User: The target is a hemerythrin-like domain-containing protein from Sphingomonas, possibly just one domain of it.

Target sequence: MPQTLEAYHAEIEAMIVEGEGVVAARDPATAKHLKRRVADSMLLVASYQLFVHRQVFAPLLGQADPALRARVNEVKVECIALTEDLRFNVKDFLADETPLDWDLTAAKMAWFNGRLKKHIADVRQLMSPDLSDKQHAALIARRTGAVGPVAA

Starting minibinder sequence: MSREEAAAAFKTVIRLAFSDDDGDDDDDDEDFRYSAFEKTVEVSKENPELYELFKDIFLEYWLNN

The predicted pose of the binder on its target:
Amino acid sequence: MPQTLEAYHAEIEAMIVEGEGVVAARDPATAKHLKRRVADSMLLVASYQLFVHRQVFAPLLGQADPALRARVNEVKVECIALTEDLRFNVKDFLADETPLDWDLTAAKMAWFNGRLKKHIADVRQLMSPDLSDKQHAALIARRTGAVGPVAA
Amino acid sequence: MSREEAAAAFKTVIRLAFSDDDGDDDDDDEDFRYSAFEKTVEVSKENPELYELFKDIFLEYWLNN
Repeated sequence: MPQTLEAYHAEIEAMIVEGEGVVAARDPATAKHLKRRVADSMLLVASYQLFVHRQVFAPLLGQADPALRARVNEVKVECIALTEDLRFNVKDFLADETPLDWDLTAAKMAWFNGRLKKHIADVRQLMSPDLSDKQHAALIARRTGAVGPVAA
Repeated sequence: MSREEAAAAFKTVIRLAFSDDDGDDDDDDEDFRYSAFEKTVEVSKENPELYELFKDIFLEYWLNN
């Protein structure tokens, strides 16, 4: 399993490219392997959820800045919603024994992948050194008066 | 280790990592649940039969909970 945020994002982005390539090929032989690919993808996404909630959202929610907390909560809510959408779509996909509808599958994949890419960008923005350090420092300096170092 | 023993261990590790049945978790400084899940995945990958078993158990839990 990846050990850093960027390693997780790189693997998820590779998963997106691979999945879109499989569906674009429309090869009936690869349809037999889609369920196995789904299982590997679900493990990666589940591991990412555990990592990002404990290593990104929880520490940032410990900040005193209400604007940062509100933004972190928005990103956290989208993370949960993406996970639930994936769970329901995969459950339906695995339960459906009809022949694969390549057009519908491609459309659903594109919609989900677009949301996931935006989510990854939003998480990166929360962890940006320029955004996190400069905006937090400016807000803290504006409001406090330099009492002493307090982990925000 | 028997297949049944491995399956029971996998179910426990997955449930600890993803379940909130206790409601508010009052022991939040324990990253061992996350570490146990990651370690279990890593170890299971060394044996293809165990890795396939882990994935089957994970999918059943995650899709139904």

Advisor: Nothing here is measured in a lab: the structures and the score that decides each outcome are computed predictions.

User: The first step is K55L, in helix 3 of the binder. What does it do?

Advisor: It is predicted to bind more tightly, and becomes the reference. The lysine forms a salt bridge with target D40 and lies against L43. Leucine gives up the bridge, keeps L43 and adds target R36 and A39, while binder F37 and V41 also come to touch L43. Nonpolar packing here seems to be worth more than the charge pair.

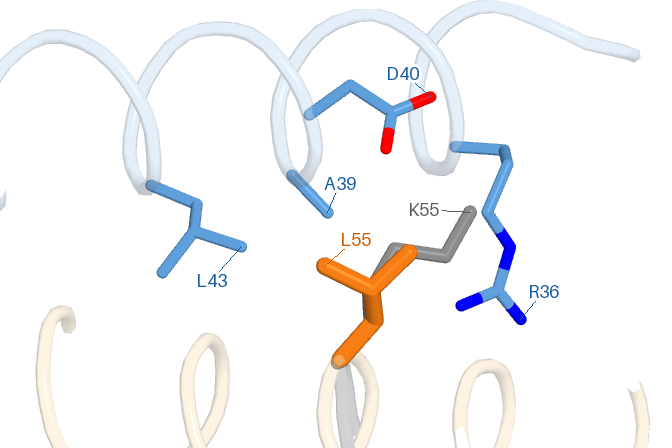
K55L beside target R36, A39, D40 and L43, with the old side chain gray, the new one orange and target residues blue. Here and below, any dashes link polar atoms that lie close in one sampled model; a bond that most other predictions lack is treated as absent in the text.

User: What about W62L, farther along that helix?

Advisor: That is a large predicted loss. The tryptophan spans target M42, A46, T83 and R87, and with leucine there is no reliable model of the complex. A small branched side chain probably cannot cover the surface that the broad indole ring does.

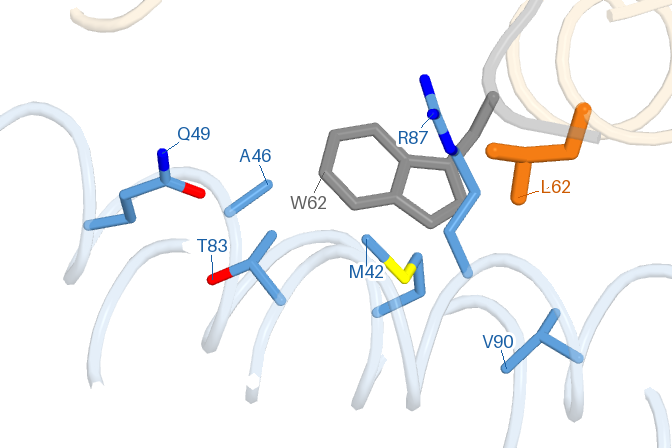
W62L with target M42, A46, Q49, T83, R87 and V90.

User: And T40A, in binder helix 2?

Advisor: Predicted affinity is essentially unchanged. Neither threonine nor alanine makes a lasting contact with the target, which fits the lack of effect. The reference keeps T40.

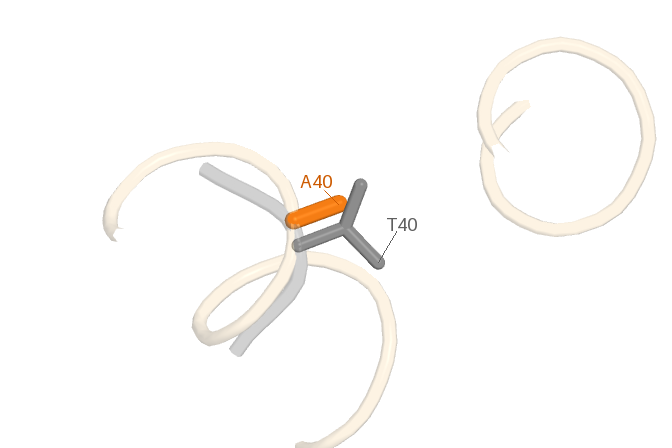
T40A, with no target residue near enough to be drawn.

User: How does L63W fare, near the end of binder helix 3?

Advisor: It is predicted to bind more weakly, so it is set aside. The leucine rests against target V90 and K91. Tryptophan keeps K91 and reaches L94 but loses V90, suggesting that its bulky double ring sits differently on this patch instead of covering more of it.

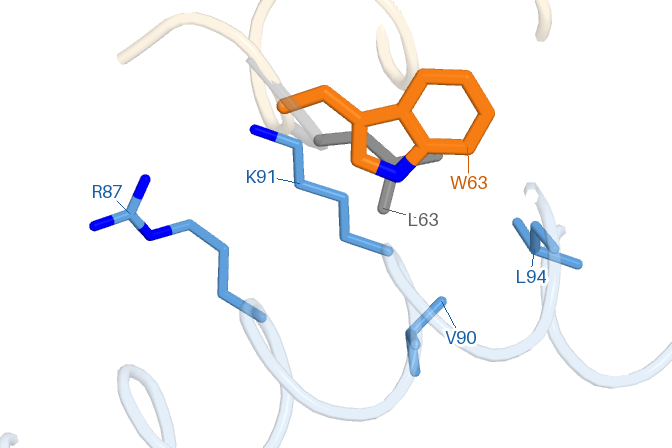
L63W with target R87, V90, K91 and L94.

User: What happens with L63F at the same position?

Advisor: This substitution is predicted to stabilize the complex, and it is carried forward. Phenylalanine retains target V90 and K91, adds R87 and L94, and comes with a backbone hydrogen bond to K91. Elsewhere, binder Y51 meets target D40, while binder F37 leaves L43 and binder L55 leaves R36. A single flat ring appears well sized to lie across the valine, the leucine and the nonpolar stems of the basic residues.

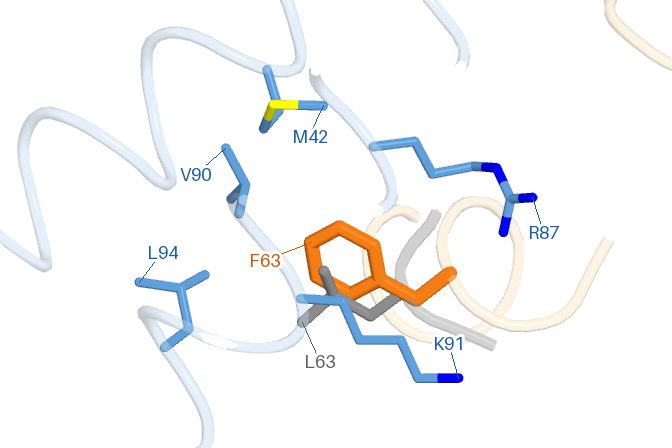
L63F with target M42, R87, V90, K91 and L94.

User: What is the effect of E38F, in binder helix 2?

Advisor: Predicted affinity is lower, and E38 stays. The glutamate touches target M1 and hydrogen bonds to Y8 and S47. Phenylalanine still meets M1 and S47, but it cannot make those bonds. Binder Y34 also loses its hydrogen bond to Y8 and binder Y51 its contact with D40, although binder L55 regains R36. The target's hydroxyl groups probably favor a polar partner here.

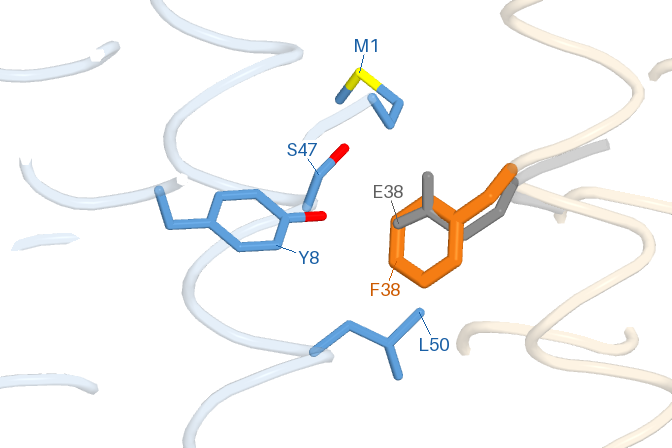
E38F with target M1, Y8, S47 and L50.

User: What does A17P do, in binder helix 1?

Advisor: It is far inferior by the score. The alanine only grazes target L50, yet the proline variant has no dependable placement on the target. So small a contact hardly explains the result. More likely, proline, which has no backbone NH to donate, disrupts the helix next to binder F18, a residue that lies against target A46 and L50.

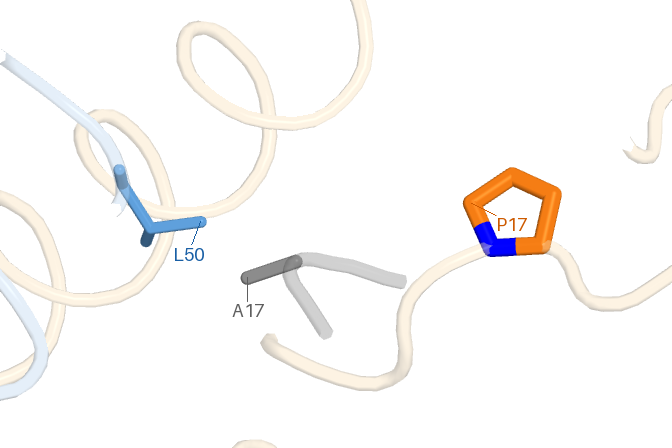
A17P near target L50, with the variant overlaid on the earlier design's pose.

User: And F63Y, back in helix 3?

Advisor: The complex is predicted to be strongly destabilized. Phenylalanine covers target R87, V90, K91 and L94, whereas tyrosine leaves the binding arrangement uncertain. The only addition is a hydroxyl, which may be too polar or make the side chain too long for this patch, though there are no trustworthy new contacts to confirm that. The reference keeps F63.

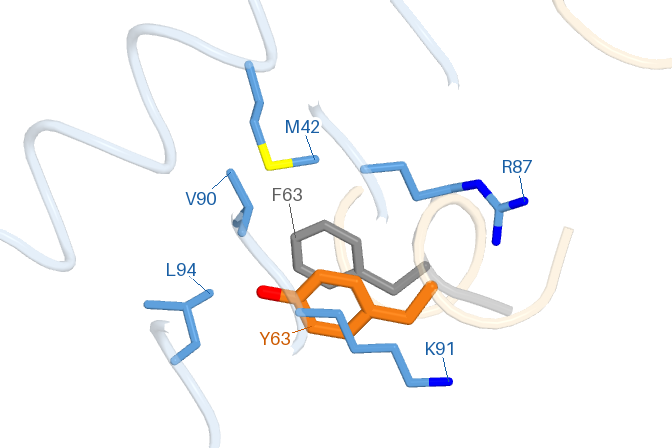
F63Y with target M42, R87, V90, K91 and L94.

User: How about E52D, also in helix 3?

Advisor: It comes out about level with the reference by the score, and is not adopted. Both acids form a salt bridge with target R36. The long, flexible arginine can presumably accommodate a partner that is one methylene shorter.

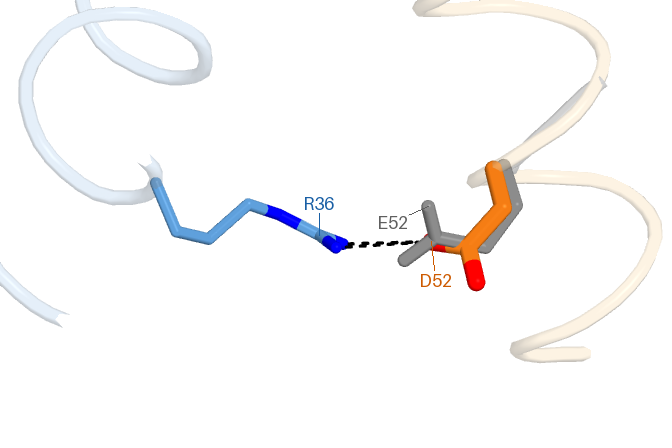
E52D with target R36.

User: What comes of F18L, in binder helix 1?

Advisor: The variant is predicted to bind more weakly. Phenylalanine reaches both target A46 and L50, while leucine meets only L50. Being nonpolar is apparently not enough here, and the ring's reach to A46 seems to matter, so F18 remains.

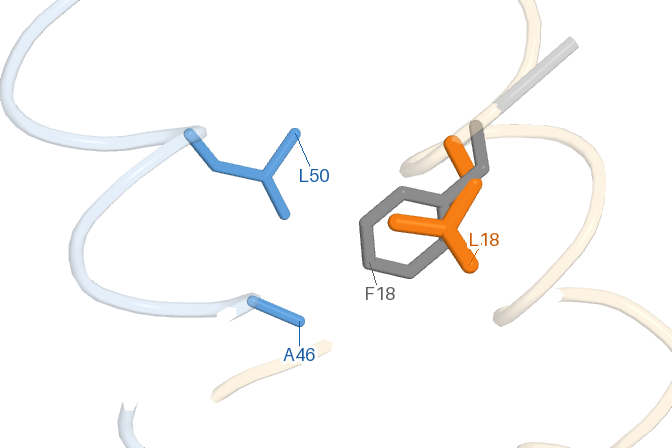
F18L with target A46 and L50.

User: What about F54S, in binder helix 3?

Advisor: Predicted affinity is much lower. The phenylalanine lies against target L43, and with serine no convincing complex emerges. A small polar side chain would remove part of the nonpolar cover over L43. Given the size of the effect, the ring may also help hold the binder's own helices together.

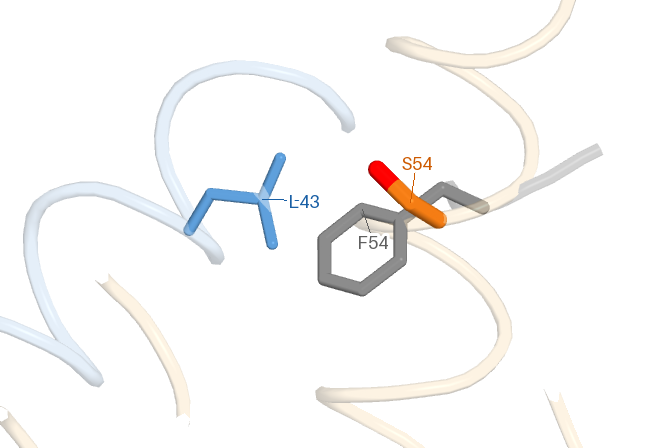
F54S near target L43, with the variant overlaid on the earlier design's pose.

User: How does E38D turn out, in helix 2?

Advisor: It is a predicted gain, and this design is the new reference. Aspartate keeps the contact with target M1 and the hydrogen bond to S47, but drops the glutamate's bond to Y8. The contacts alone do not explain the improvement. Perhaps the shorter, less flexible acid presents its carboxylate to S47 at less cost. Together with E38F, this suggests that the S47 bond matters more than the one to Y8.

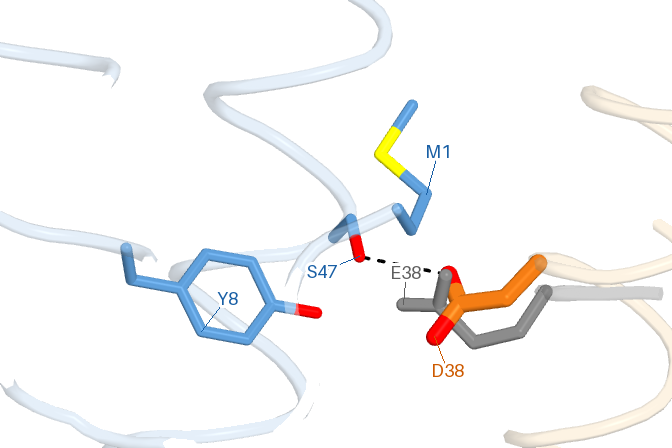
E38D with target M1, Y8 and S47.

User: And F18Y, in helix 1?

Advisor: It is inferior by the score, so F18 is retained. Like leucine, tyrosine keeps target L50 and loses A46. Other contacts disappear too: binder V41 with target L43, binder F63 with R87, and the backbone hydrogen bond between binder W62 and R87. The hydroxyl may push the ring away from A46 and shift the binder as a whole.

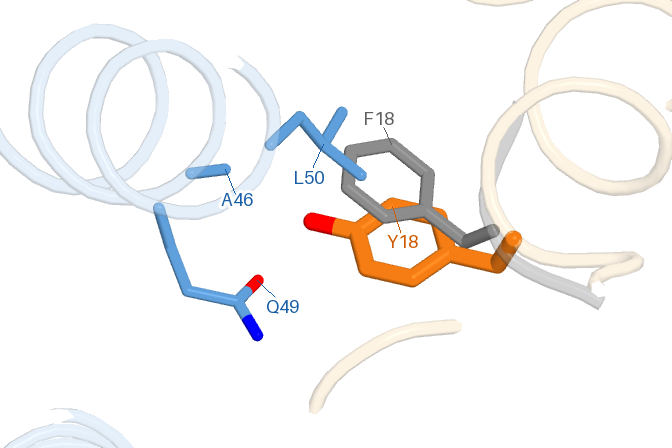
F18Y with target A46, Q49 and L50.

User: What happens when E30K/Y34A/F37Y are made together in binder helix 2?

Advisor: The combination is predicted to bind more tightly, and all three substitutions enter the reference. Binder E30 has a salt bridge with target R54, which the lysine only brushes. At binder position 34, alanine still touches target L50 and R54, as the tyrosine does. Binder Y37 preserves the phenylalanine's contacts with S47 and L50 and adds a hydrogen bond to the backbone of target L43. Meanwhile, binder V41 loses L43 and binder L55 loses A39.

The new hydrogen bond is a plausible contributor, and a smaller residue at 34 might let the helix settle more comfortably. No substitution is tested alone, however, so none can take the credit.

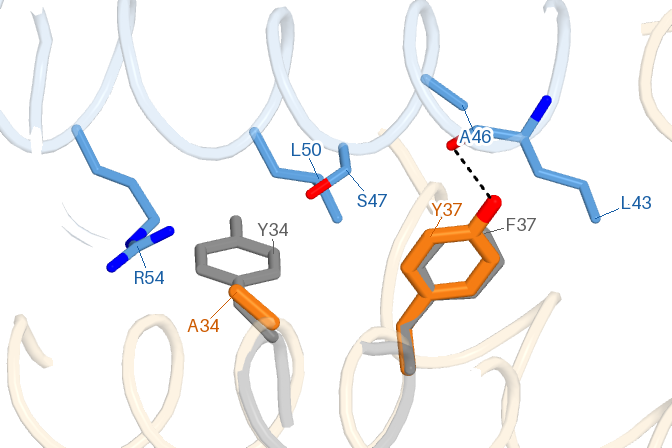
F37Y and Y34A with target L43, A46, S47, L50 and R54.

User: What about A9F/V41L/E52D, one in each binder helix?

Advisor: Together they are predicted to destabilize the complex, and the reference stands. Binder position 9 has no persistent target contact with either side chain, L41 touches target M1 as valine does, and D52 keeps the salt bridge to R36.

The differences lie elsewhere. Binder Y51 gains packing against target D40, and binder L55 gains R36 and A39. But binder A34 loses L50, and binder Y37 loses both its S47 contact and its hydrogen bond to the L43 backbone. The binder seems to lean toward helix 3 at the expense of helix 2, though the cause cannot be assigned to one substitution.

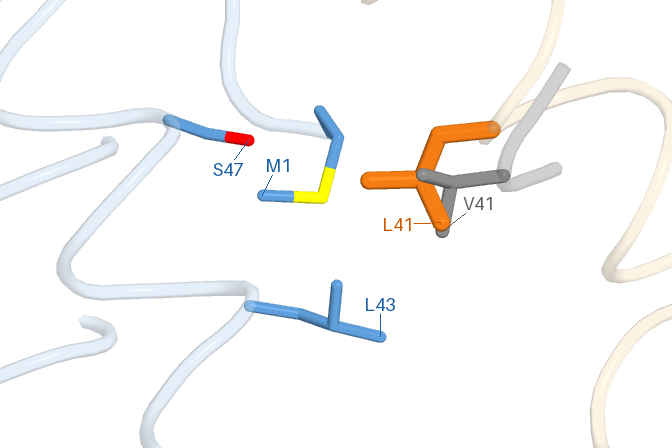
V41L with target M1, L43 and S47.

User: What does W62E do, in helix 3?

Advisor: It is predicted to bind far more weakly. The tryptophan contacts target M42, A46, T83 and R87, with a backbone hydrogen bond to R87, and the glutamate variant yields no credible binding geometry. An acid could in principle pair with R87, but it would leave the nonpolar surface of M42 and A46 poorly covered. Since leucine also fares badly, the large ring appears to be what counts, and W62 stays.

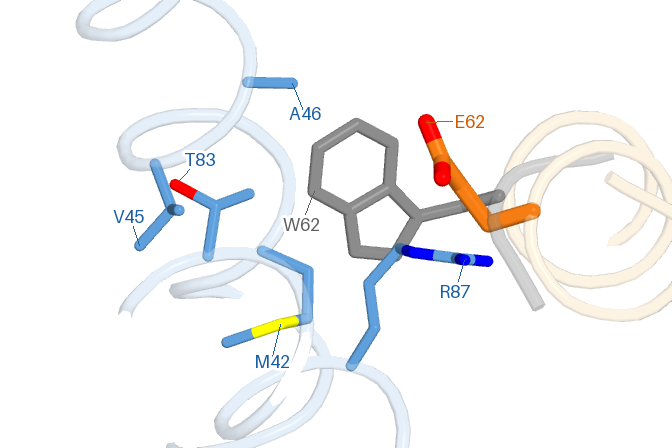
W62E near target M42, V45, A46, T83 and R87, with the variant overlaid on the earlier design's pose.

User: And D27E/V41L/E52D, across binder helices 2 and 3?

Advisor: This set is a predicted loss and is not kept. Neither acid at binder position 27 engages the target consistently, L41 still meets M1, and D52 still pairs with R36. Again binder L55 gains target R36 and A39, while binder A34 loses L50 and binder Y37 loses S47 and its bond to the L43 backbone.

Both sets with this pattern contain V41L/E52D. E52D alone is neutral on an earlier reference, so the longer leucine is the likelier cause, perhaps by nudging helix 2 off the target. That remains an inference, because V41L is never tested alone.

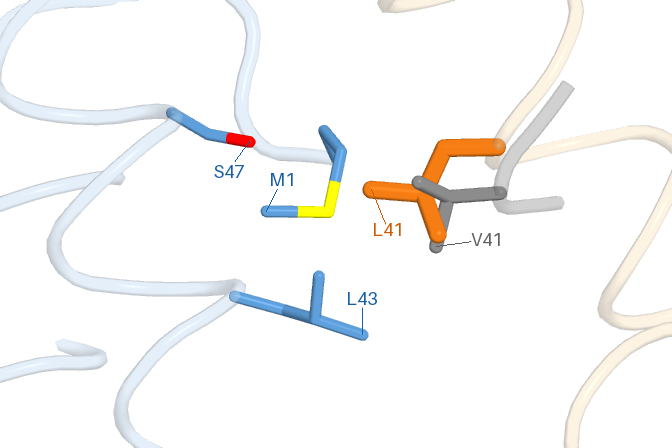
V41L with target M1, L43 and S47.

User: Which design is best overall?

Advisor: It is the one carrying E30K/Y34A/F37Y/E38D/K55L/L63F. Its predicted affinity is far higher than that of the starting design, and its interface is modelled with confidence.

Final sequence: MSREEAAAAFKTVIRLAFSDDDGDDDDDDKDFRASAYDKTVEVSKENPELYELFLDIFLEYWFNN

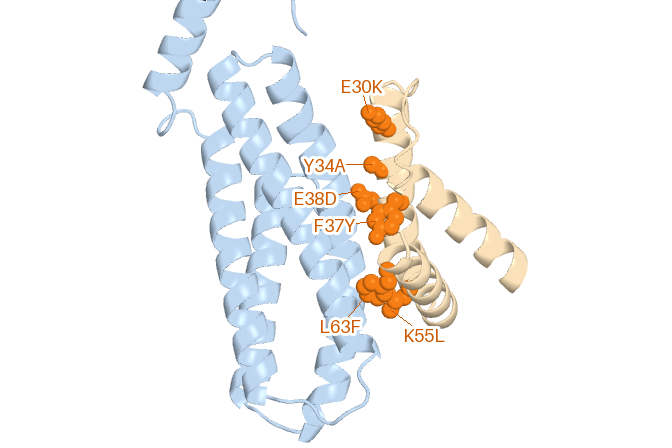
The whole final complex, with the target pale blue, the binder pale orange and the side chains that differ from the start as orange spheres.

User: What does this target want from a binder?

Advisor: The predictions favor broad nonpolar cover over target M42, L43, A46 and L50, extending to the patch at R87, V90, K91 and L94. Binder helix 3 supplies most of it, with phenylalanine at 54, leucine at 55, tryptophan at 62 and phenylalanine at 63, supported by the untested F58 and L59. Helix 1 adds phenylalanine at 18, bridging target A46 and L50.

Around that core, the favored design has polar partners. A short acid at binder 38 bonds to target S47, and either acid at binder 52 pairs with R36. Binder Y37, adopted along with K30 and A34, bonds to the L43 backbone. Untested contacts link binder D31 to target R54, binder Y51 to D40 and binder E42 to the M1 backbone.

The predictions argue against replacing the rings at binder 54 and 62 with small or polar side chains, leucine or tyrosine at 18, tyrosine or tryptophan at 63, phenylalanine at 38 and proline at 17. More tentatively, they favor keeping valine over leucine at 41.